The target is the phosphorelay protein LuxU from Vibrio, or possibly one domain of it.

Target sequence: MAESYLELTKLEQLKVQVGEAMFPTLLGLFKQELNEYREQLVGGDAEQIGRICHAIKGSAPSFGAKPLTQLATEMDLLFKSGRKEELQQQVPQLLEMLSNTEQGVNKLL

Starting nanobody (VHH), numbered sequentially like the target: DVQLQESGGGLVQAGGSLRLSCAASGSISSFNYLGWWRQAPGKEREFVARILISGLTYLADSVKGRFTISIDSAENTLALQMNRLKPEDTAVYYCFAFRGRIYWGQGTQVTVSS

Computed backbone of the complex, before any changes:
Amino acid sequence: MAESYLELTKLEQLKVQVGEAMFPTLLGLFKQELNEYREQLVGGDAEQIGRICHAIKGSAPSFGAKPLTQLATEMDLLFKSGRKEELQQQVPQLLEMLSNTEQGVNKLL
Amino acid sequence: DVQLQESGGGLVQAGGSLRLSCAASGSISSFNYLGWWRQAPGKEREFVARILISGLTYLADSVKGRFTISIDSAENTLALQMNRLKPEDTAVYYCFAFRGRIYWGQGTQVTVSS
């Protein structure tokens, strides 16, 4: 019951699917994606936050980033429901989750 | 099943330009990553550029400022504009798409003569 930010079984499945040669590069692309989201969230409006949460929902599951996926899913629902103030209030938590997920990726590289 | 087909490769003199295109059989917006890789003779494939469904782009340092990646949603195509080409850009260029796994195109040859 570790507070893992990445599910290792999902990552092993991905490694098998893409091959050992490509896997570190794919992890690097995911890491770069997480960094880009953190930069974009600084000073971003509700529309930008919503676009980022939607993008995370699409990519993070493939890398086993379950806590990040769950938070982004909750925030995407807030955005789609027009609850923009509540969405903005969650940005600090999303930034922390992005950082923690990236740190998890770094330990695997 | 996803099928990707590149076009636009060819022979060009150093300093010249080429535009590569990649057509997808499925909706191009369904992928997490879309992009281009290249493989020079005797070398492994190397990353060139990718674009996210959000519109965010990322390019390898060796091509940054010279190459531009874009999506044409109406044509369901991915493009790579290559300017100020150098002999070291000579390679087979592959379109790729990622959603849980990587899908590759057949590749298109780009040859840059000095």

All structures and binding effects here are model predictions, and experiments might show otherwise.

## Candidate 1

Introducing p.Asn32Val, p.Tyr33Arg and p.Ile53Tyr into the binder greatly decreases its predicted affinity. In the starting design, CDR1 Asn32 hydrogen-bonds to the target's Gly58 backbone, while Tyr33 lies against target Leu26, Leu29 and Phe63 and hydrogen-bonds to Glu33. Binder Ile53 has no steady contact. The candidate cannot be placed reliably, perhaps because arginine brings charge to a largely hydrophobic patch.

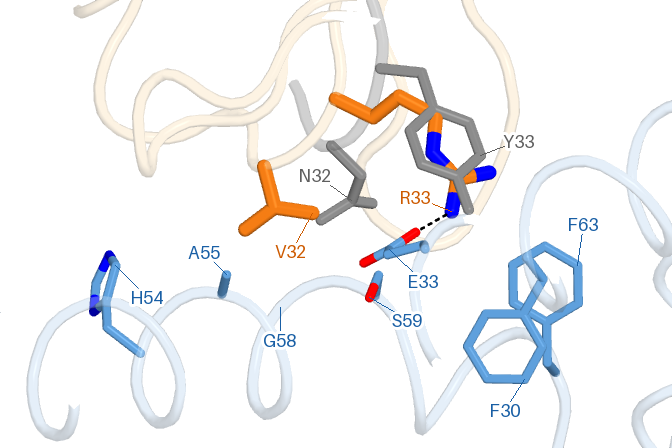
Changes p.Tyr33Arg and p.Asn32Val (old side chains gray, new orange) are shown with target Glu33, Gly58 and Phe63 (blue). Each close-up shows one of several predicted models, with close polar atoms joined by dashes; only those that persist from model to model count as bonds in the text.

## Candidate 2

According to the model, p.Asn32Gln with p.Phe98Trp likely diminishes binding. Binder Gln32 touches target Gly58 without the backbone hydrogen bond. In CDR3, Phe98 contacts target Leu14, Leu26, Ser62 and Phe63; the bulkier tryptophan hydrogen-bonds to Ser62 but leaves Leu26 and Phe63. Binder Tyr33 also loses target Leu26 and Leu29, suggesting poorer hydrophobic packing.

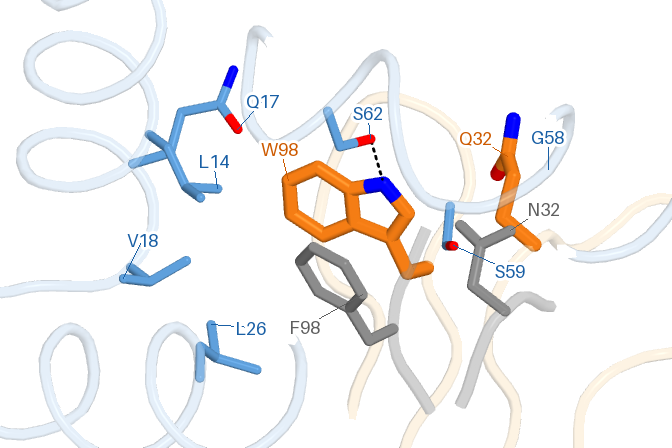
Changes p.Phe98Trp and p.Asn32Gln are shown with target Leu14, Gly58 and Ser62.

## Candidate 3

Within CDR3, p.Phe98Trp with p.Ile102Leu is predicted to disfavor binding. Binder Trp98 gains target Val18 but loses Phe63, and residue 102 keeps target Val18 while trading Leu26 for Met22. Binder Tyr33 again loses target Leu26, so the reshaped side chains may fit this surface less closely.

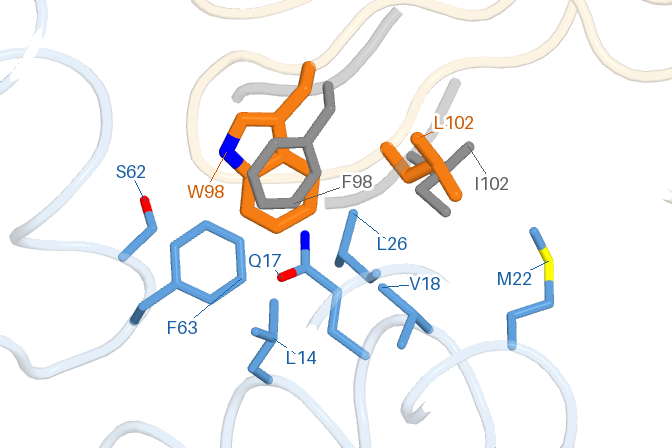
Changes p.Phe98Trp and p.Ile102Leu are shown with target Val18, Met22, Leu26 and Phe63.

## Candidate 4

Against the baseline, the p.Leu56Thr and p.Phe98Trp candidate's predicted hold is far looser. The changes shorten CDR2 Leu56, which rests against target Glu36 and Gln40, and enlarge residue 98. No dependable pose emerges to show which matters more.

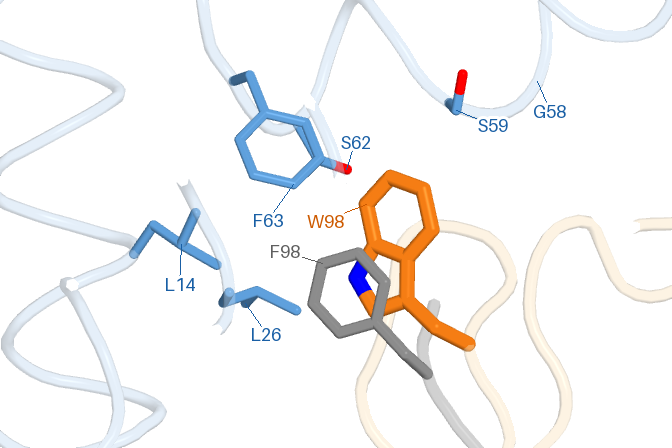
Change p.Phe98Trp is shown with target Leu14, Leu26 and Phe63.

## Candidate 5

Introducing p.Tyr33His, p.Phe98Val and p.Arg101Asp sharply lowers predicted affinity. Binder Arg101 only grazes target Gln17 and Val18, whereas Tyr33 and Phe98 both cover target Leu26 and Phe63. The binding mode becomes uncertain, plausibly because smaller side chains leave that patch exposed.

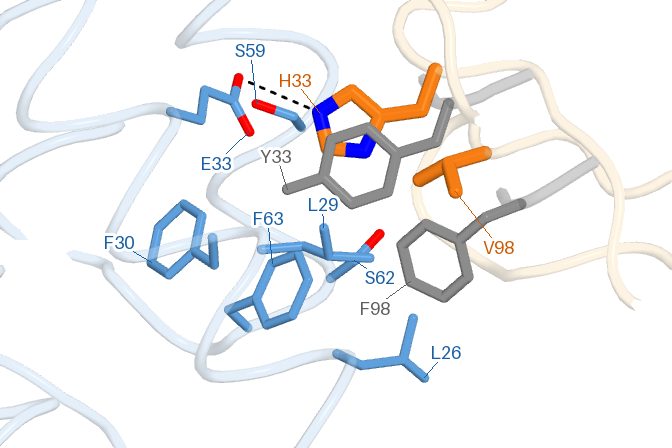
Changes p.Tyr33His and p.Phe98Val are shown with target Leu26, Glu33 and Phe63.

## Candidate 6

The model indicates that p.Tyr58Phe with p.Phe98Trp likely diminishes binding greatly. CDR2 Tyr58 lies against target Leu29 and Gln32, and phenylalanine removes only its hydroxyl. Both positions stay aromatic, yet no reliable complex results, which the old contacts do not explain.

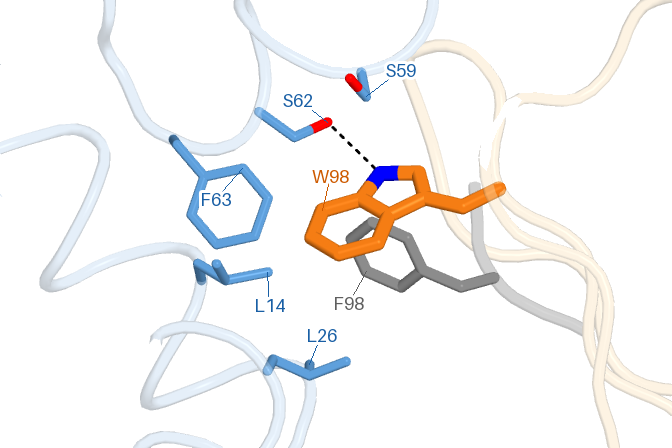
Change p.Phe98Trp is shown with target Leu14, Ser62 and Phe63.

## Candidate 7

In the binding region, p.Tyr33Phe with p.Arg50His is expected to disfavor binding. Binder Phe33 trades target Leu26 for Phe30 and cannot hydrogen-bond to Glu33. CDR2 Arg50 gives up its salt bridge with target Glu36, and histidine touches Leu29 instead. Either polar loss could contribute.

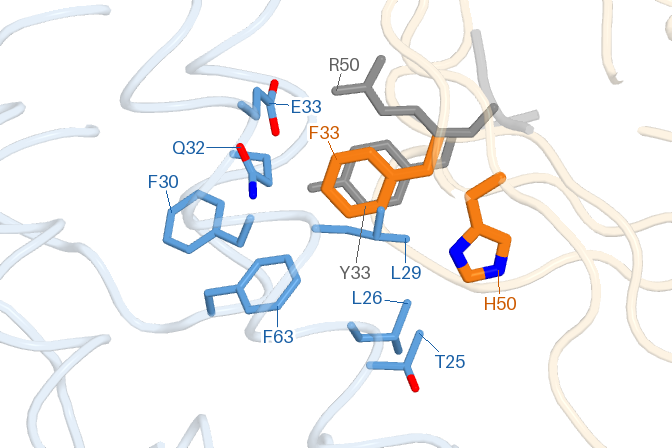
Changes p.Tyr33Phe and p.Arg50His are shown with target Leu29, Phe30 and Glu33.

## Candidate 8

Relative to the baseline, the p.Asn32Gln and p.Arg50His candidate's predicted hold is firmer. Binder Gln32 lies against target Gly58 and Ser59 without asparagine's hydrogen bond, and His50 exchanges the salt bridge for contact with target Leu29. Binder Phe47 and Tyr58 leave that leucine, while Phe96 gains it and target Met22. This repacking may outweigh the polar losses. The candidate becomes the baseline.

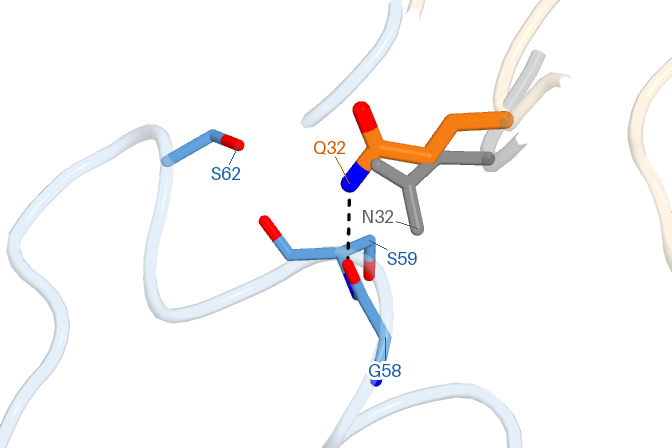
Change p.Asn32Gln is shown with target Gly58, Ser59 and Ser62.

## Candidate 9

Introducing p.Thr57Lys and p.Tyr58Phe decreases predicted affinity. Binder residue 57 has no steady contact in either form, and Phe58 keeps target Gln32 while adding Glu36. The cost may lie elsewhere, as binder Phe96 loses target Leu29 and Ile102 loses target Leu26.

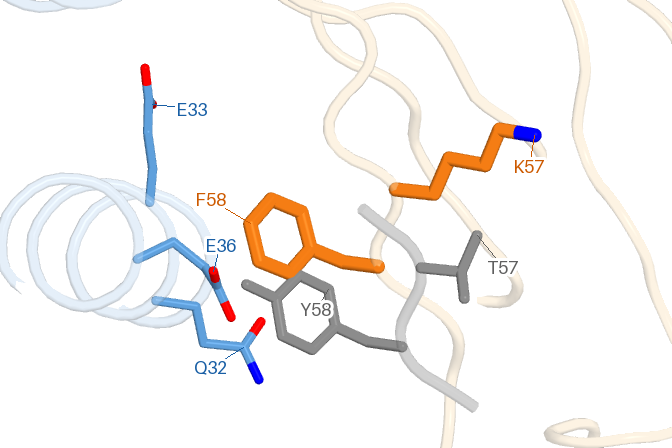
Changes p.Tyr58Phe and p.Thr57Lys are shown with target Gln32, Glu33 and Glu36.

## Candidate 10

By the model's account, p.Gln32Asn, p.Tyr33Phe and p.His50Arg likely weaken binding severely. This is the starting design with phenylalanine at 33. The bonds to target Gly58 and Glu36 return, but binder Phe33 contacts only target Leu26 and Phe63, losing Leu29 and Glu33. Tyrosine's hydroxyl may help seat the ring.

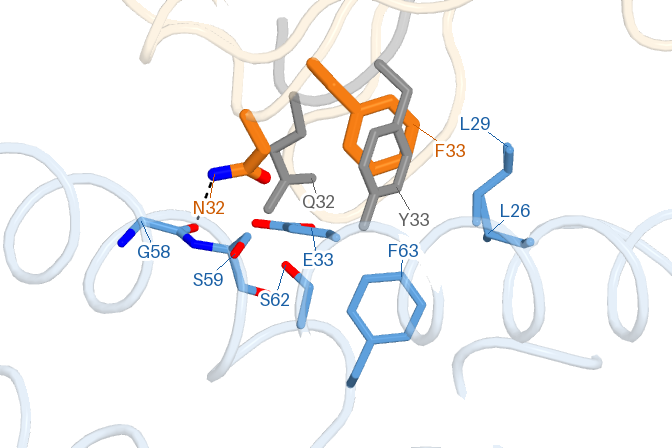
Changes p.Tyr33Phe and p.Gln32Asn are shown with target Leu26, Glu33, Gly58 and Phe63.

## Candidate 11

Within the binding loops, p.Leu52Met, p.Phe98Trp and p.Gly100Arg have a roughly neutral predicted influence. Binder Met52 extends from target Glu33 to Gln32 and Glu36, Trp98 loses target Ser62, and Arg100 remains peripheral. Binder Ser54 gains a hydrogen bond to target Glu36, but Phe96 and Ile102 lose hydrophobic contacts. These shifts may cancel, and the baseline stands.

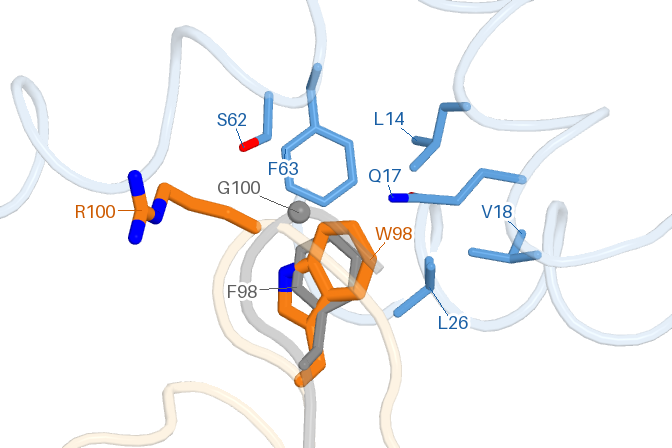
Changes p.Phe98Trp and p.Gly100Arg are shown with target Leu14, Gln17, Ser62 and Phe63.

## Candidate 12

Compared with the baseline, the p.Leu56Thr, p.Phe98Trp and p.Ile102Leu candidate's modelled grip is firmer. Binder Thr56 hydrogen-bonds to target Glu36, which leucine could only touch. Trp98 keeps all of phenylalanine's target partners, and Leu102 retains target Val18 and Met22 while releasing Leu26. Pairs of these changes fared poorly in candidates 3 and 4, so the gain probably depends on the full combination or on the binder's Gln32 and His50. All three are carried forward.

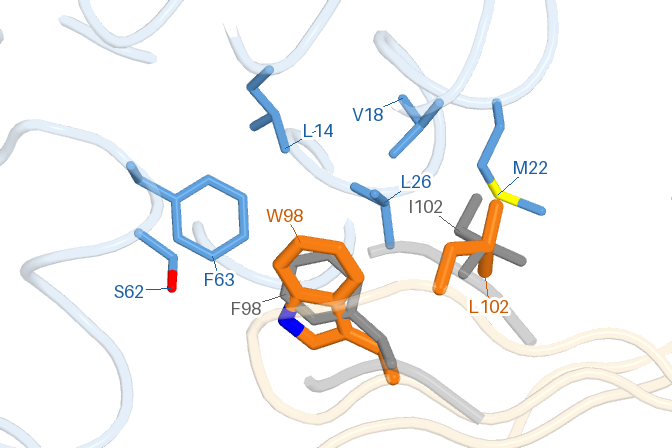
Changes p.Phe98Trp and p.Ile102Leu are shown with target Leu14, Val18, Met22 and Phe63.

## Candidate 13

Introducing p.Ser54Ala and p.Phe96Asp greatly reduces predicted affinity. Alanine cannot keep binder Ser54's hydrogen bond to target Glu36, and aspartate replaces the ring against target Met22 with a charge. Either could explain why the model finds no trustworthy pose.

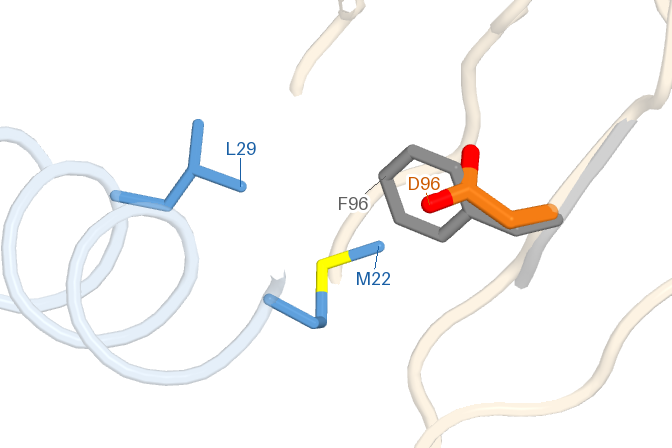
Change p.Phe96Asp is laid onto the baseline pose with target Met22 and Leu29.

## Candidate 14

From the model, p.Ser54Gln with p.Leu102Gln likely diminishes binding greatly. Placement is again uncertain. Glutamine may be too long to reproduce binder Ser54's bond to target Glu36, and too polar to replace Leu102 against target Val18 and Met22.

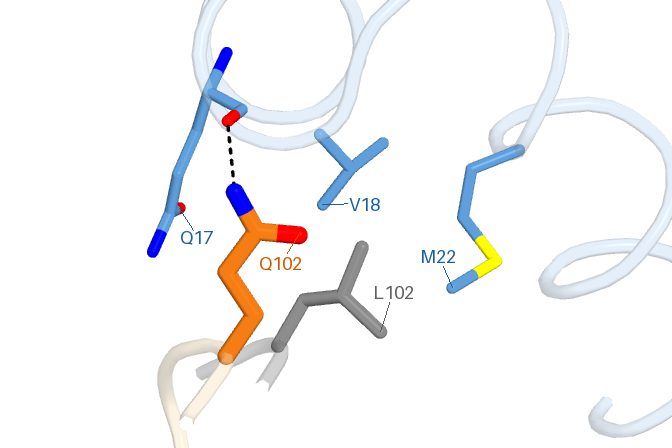
Change p.Leu102Gln is shown with target Gln17, Val18 and Met22.

## Candidate 15

At the interface, p.Tyr33Phe with p.His50Arg is predicted to disfavor binding strongly. Baseline Tyr33 hydrogen-bonds to target Glu33 and the Phe30 backbone, while His50 contacts target Thr25 and Leu29. No clear pose survives, consistent with a need for the hydroxyl, although the longer arginine may also interfere.

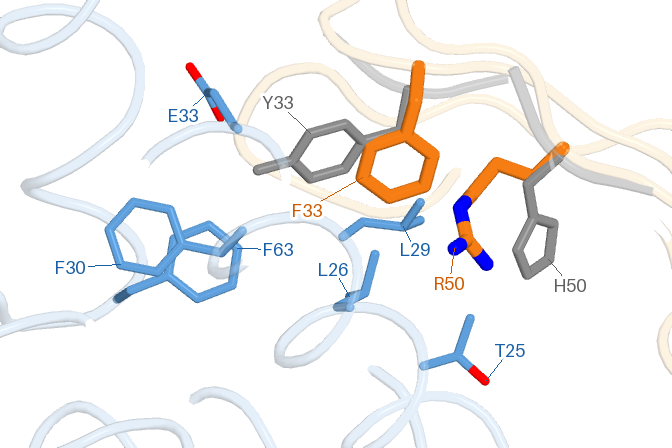
Changes p.Tyr33Phe and p.His50Arg are laid onto the baseline pose with target Thr25, Leu29, Phe30 and Glu33.

## Candidate 16

Judged against the baseline, the p.Tyr58Gly and p.Phe96Leu candidate's predicted hold is much looser. Glycine removes the ring lying against target Leu29 and Gln32, along with its hydrogen bond to the latter, and leucine offers target Met22 less surface. The lost bulk may be why the complex cannot be modelled with confidence.

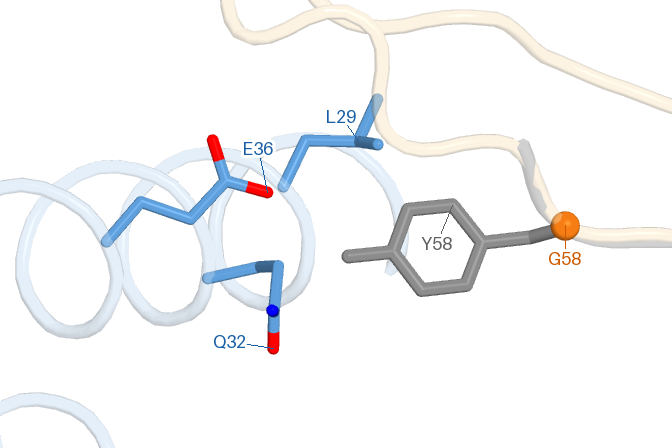
Change p.Tyr58Gly is laid onto the baseline pose with target Leu29, Gln32 and Glu36.

## Candidate 17

Introducing p.Tyr33Arg, p.Ser54Lys and p.Arg101Gly sharply decreases predicted affinity. Binder Arg101 merely brushes target Gln17, but Tyr33 and Ser54 hydrogen-bond to target Glu33 and Glu36. Positive replacements could in principle pair with those glutamates, yet no stable placement emerges, suggesting that shape matters more here than charge.

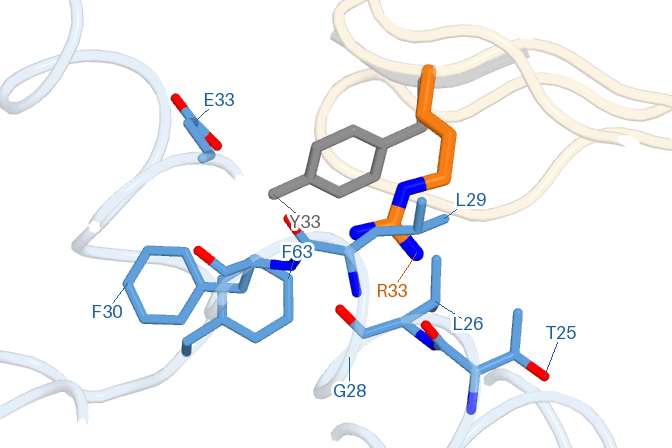
Change p.Tyr33Arg is laid onto the baseline pose with target Leu26, Leu29, Glu33 and Phe63.

## Candidate 18

According to the model, p.His50Glu with p.Tyr58Phe likely enhances binding. Binder Glu50 keeps target Leu29 but loses Thr25. Phe58 retains target Leu29 and Gln32 without the hydrogen bond, and binder Thr56 gains contact with that glutamine. These contacts do not readily explain the improvement, and neither change is tested alone. Both are carried forward.

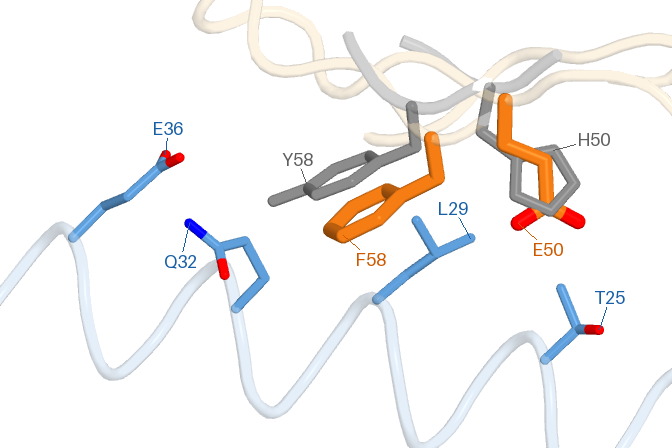
Changes p.Tyr58Phe and p.His50Glu are shown with target Thr25, Leu29, Gln32 and Glu36.

## The resulting design

Candidate 18 is the best overall, with a confidently modelled interface and far better predicted binding than the start. It carries p.Asn32Gln, p.Arg50Glu, p.Leu56Thr, p.Tyr58Phe, p.Phe98Trp and p.Ile102Leu.

Final sequence: DVQLQESGGGLVQAGGSLRLSCAASGSISSFQYLGWWRQAPGKEREFVAEILISGTTFLADSVKGRFTISIDSAENTLALQMNRLKPEDTAVYYCFAWRGRLYWGQGTQVTVSS

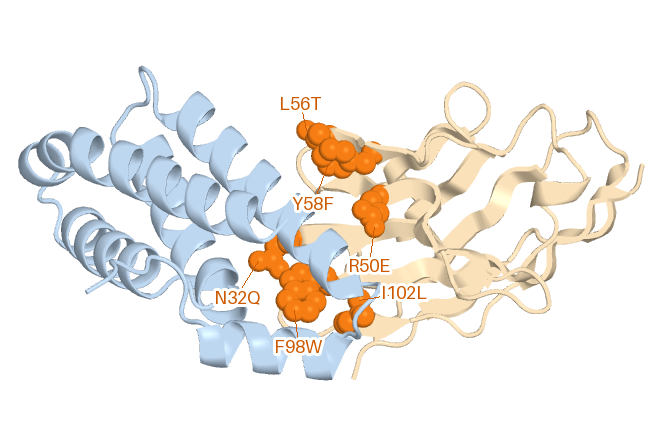
The final complex shows the target in pale blue, the binder in pale orange and side chains that differ from the start as orange spheres.

## What the predictions favor

The predictions favor covering the target's hydrophobic, mostly helical face with aromatic and aliphatic side chains. Binder Tyr33 appears central, setting its ring against target Leu26, Leu29 and Phe63 and its hydroxyl toward Glu33 and the Phe30 backbone. A large aromatic at binder position 98 covers target Leu14, Leu26, Ser62 and Phe63. Framework Trp37 and Trp104 join Phe96 and Leu102 around target Met22, while binder Leu52 and an aromatic at 58 meet target Leu29 and Gln32.

At target Glu36, the favored design uses small hydroxyl side chains, binder Ser54 and Thr56. The salt bridge from binder position 50 appears dispensable, since histidine and glutamate both occur there in improved designs.

The predictions argue against replacing binder Tyr33 or Ser54, shrinking the aromatics at 58, 96 and 98, or making 96 or 102 polar. These inferences all come from combined changes, and context matters: Trp98 and Phe58 each appear in both weaker and stronger predicted binders.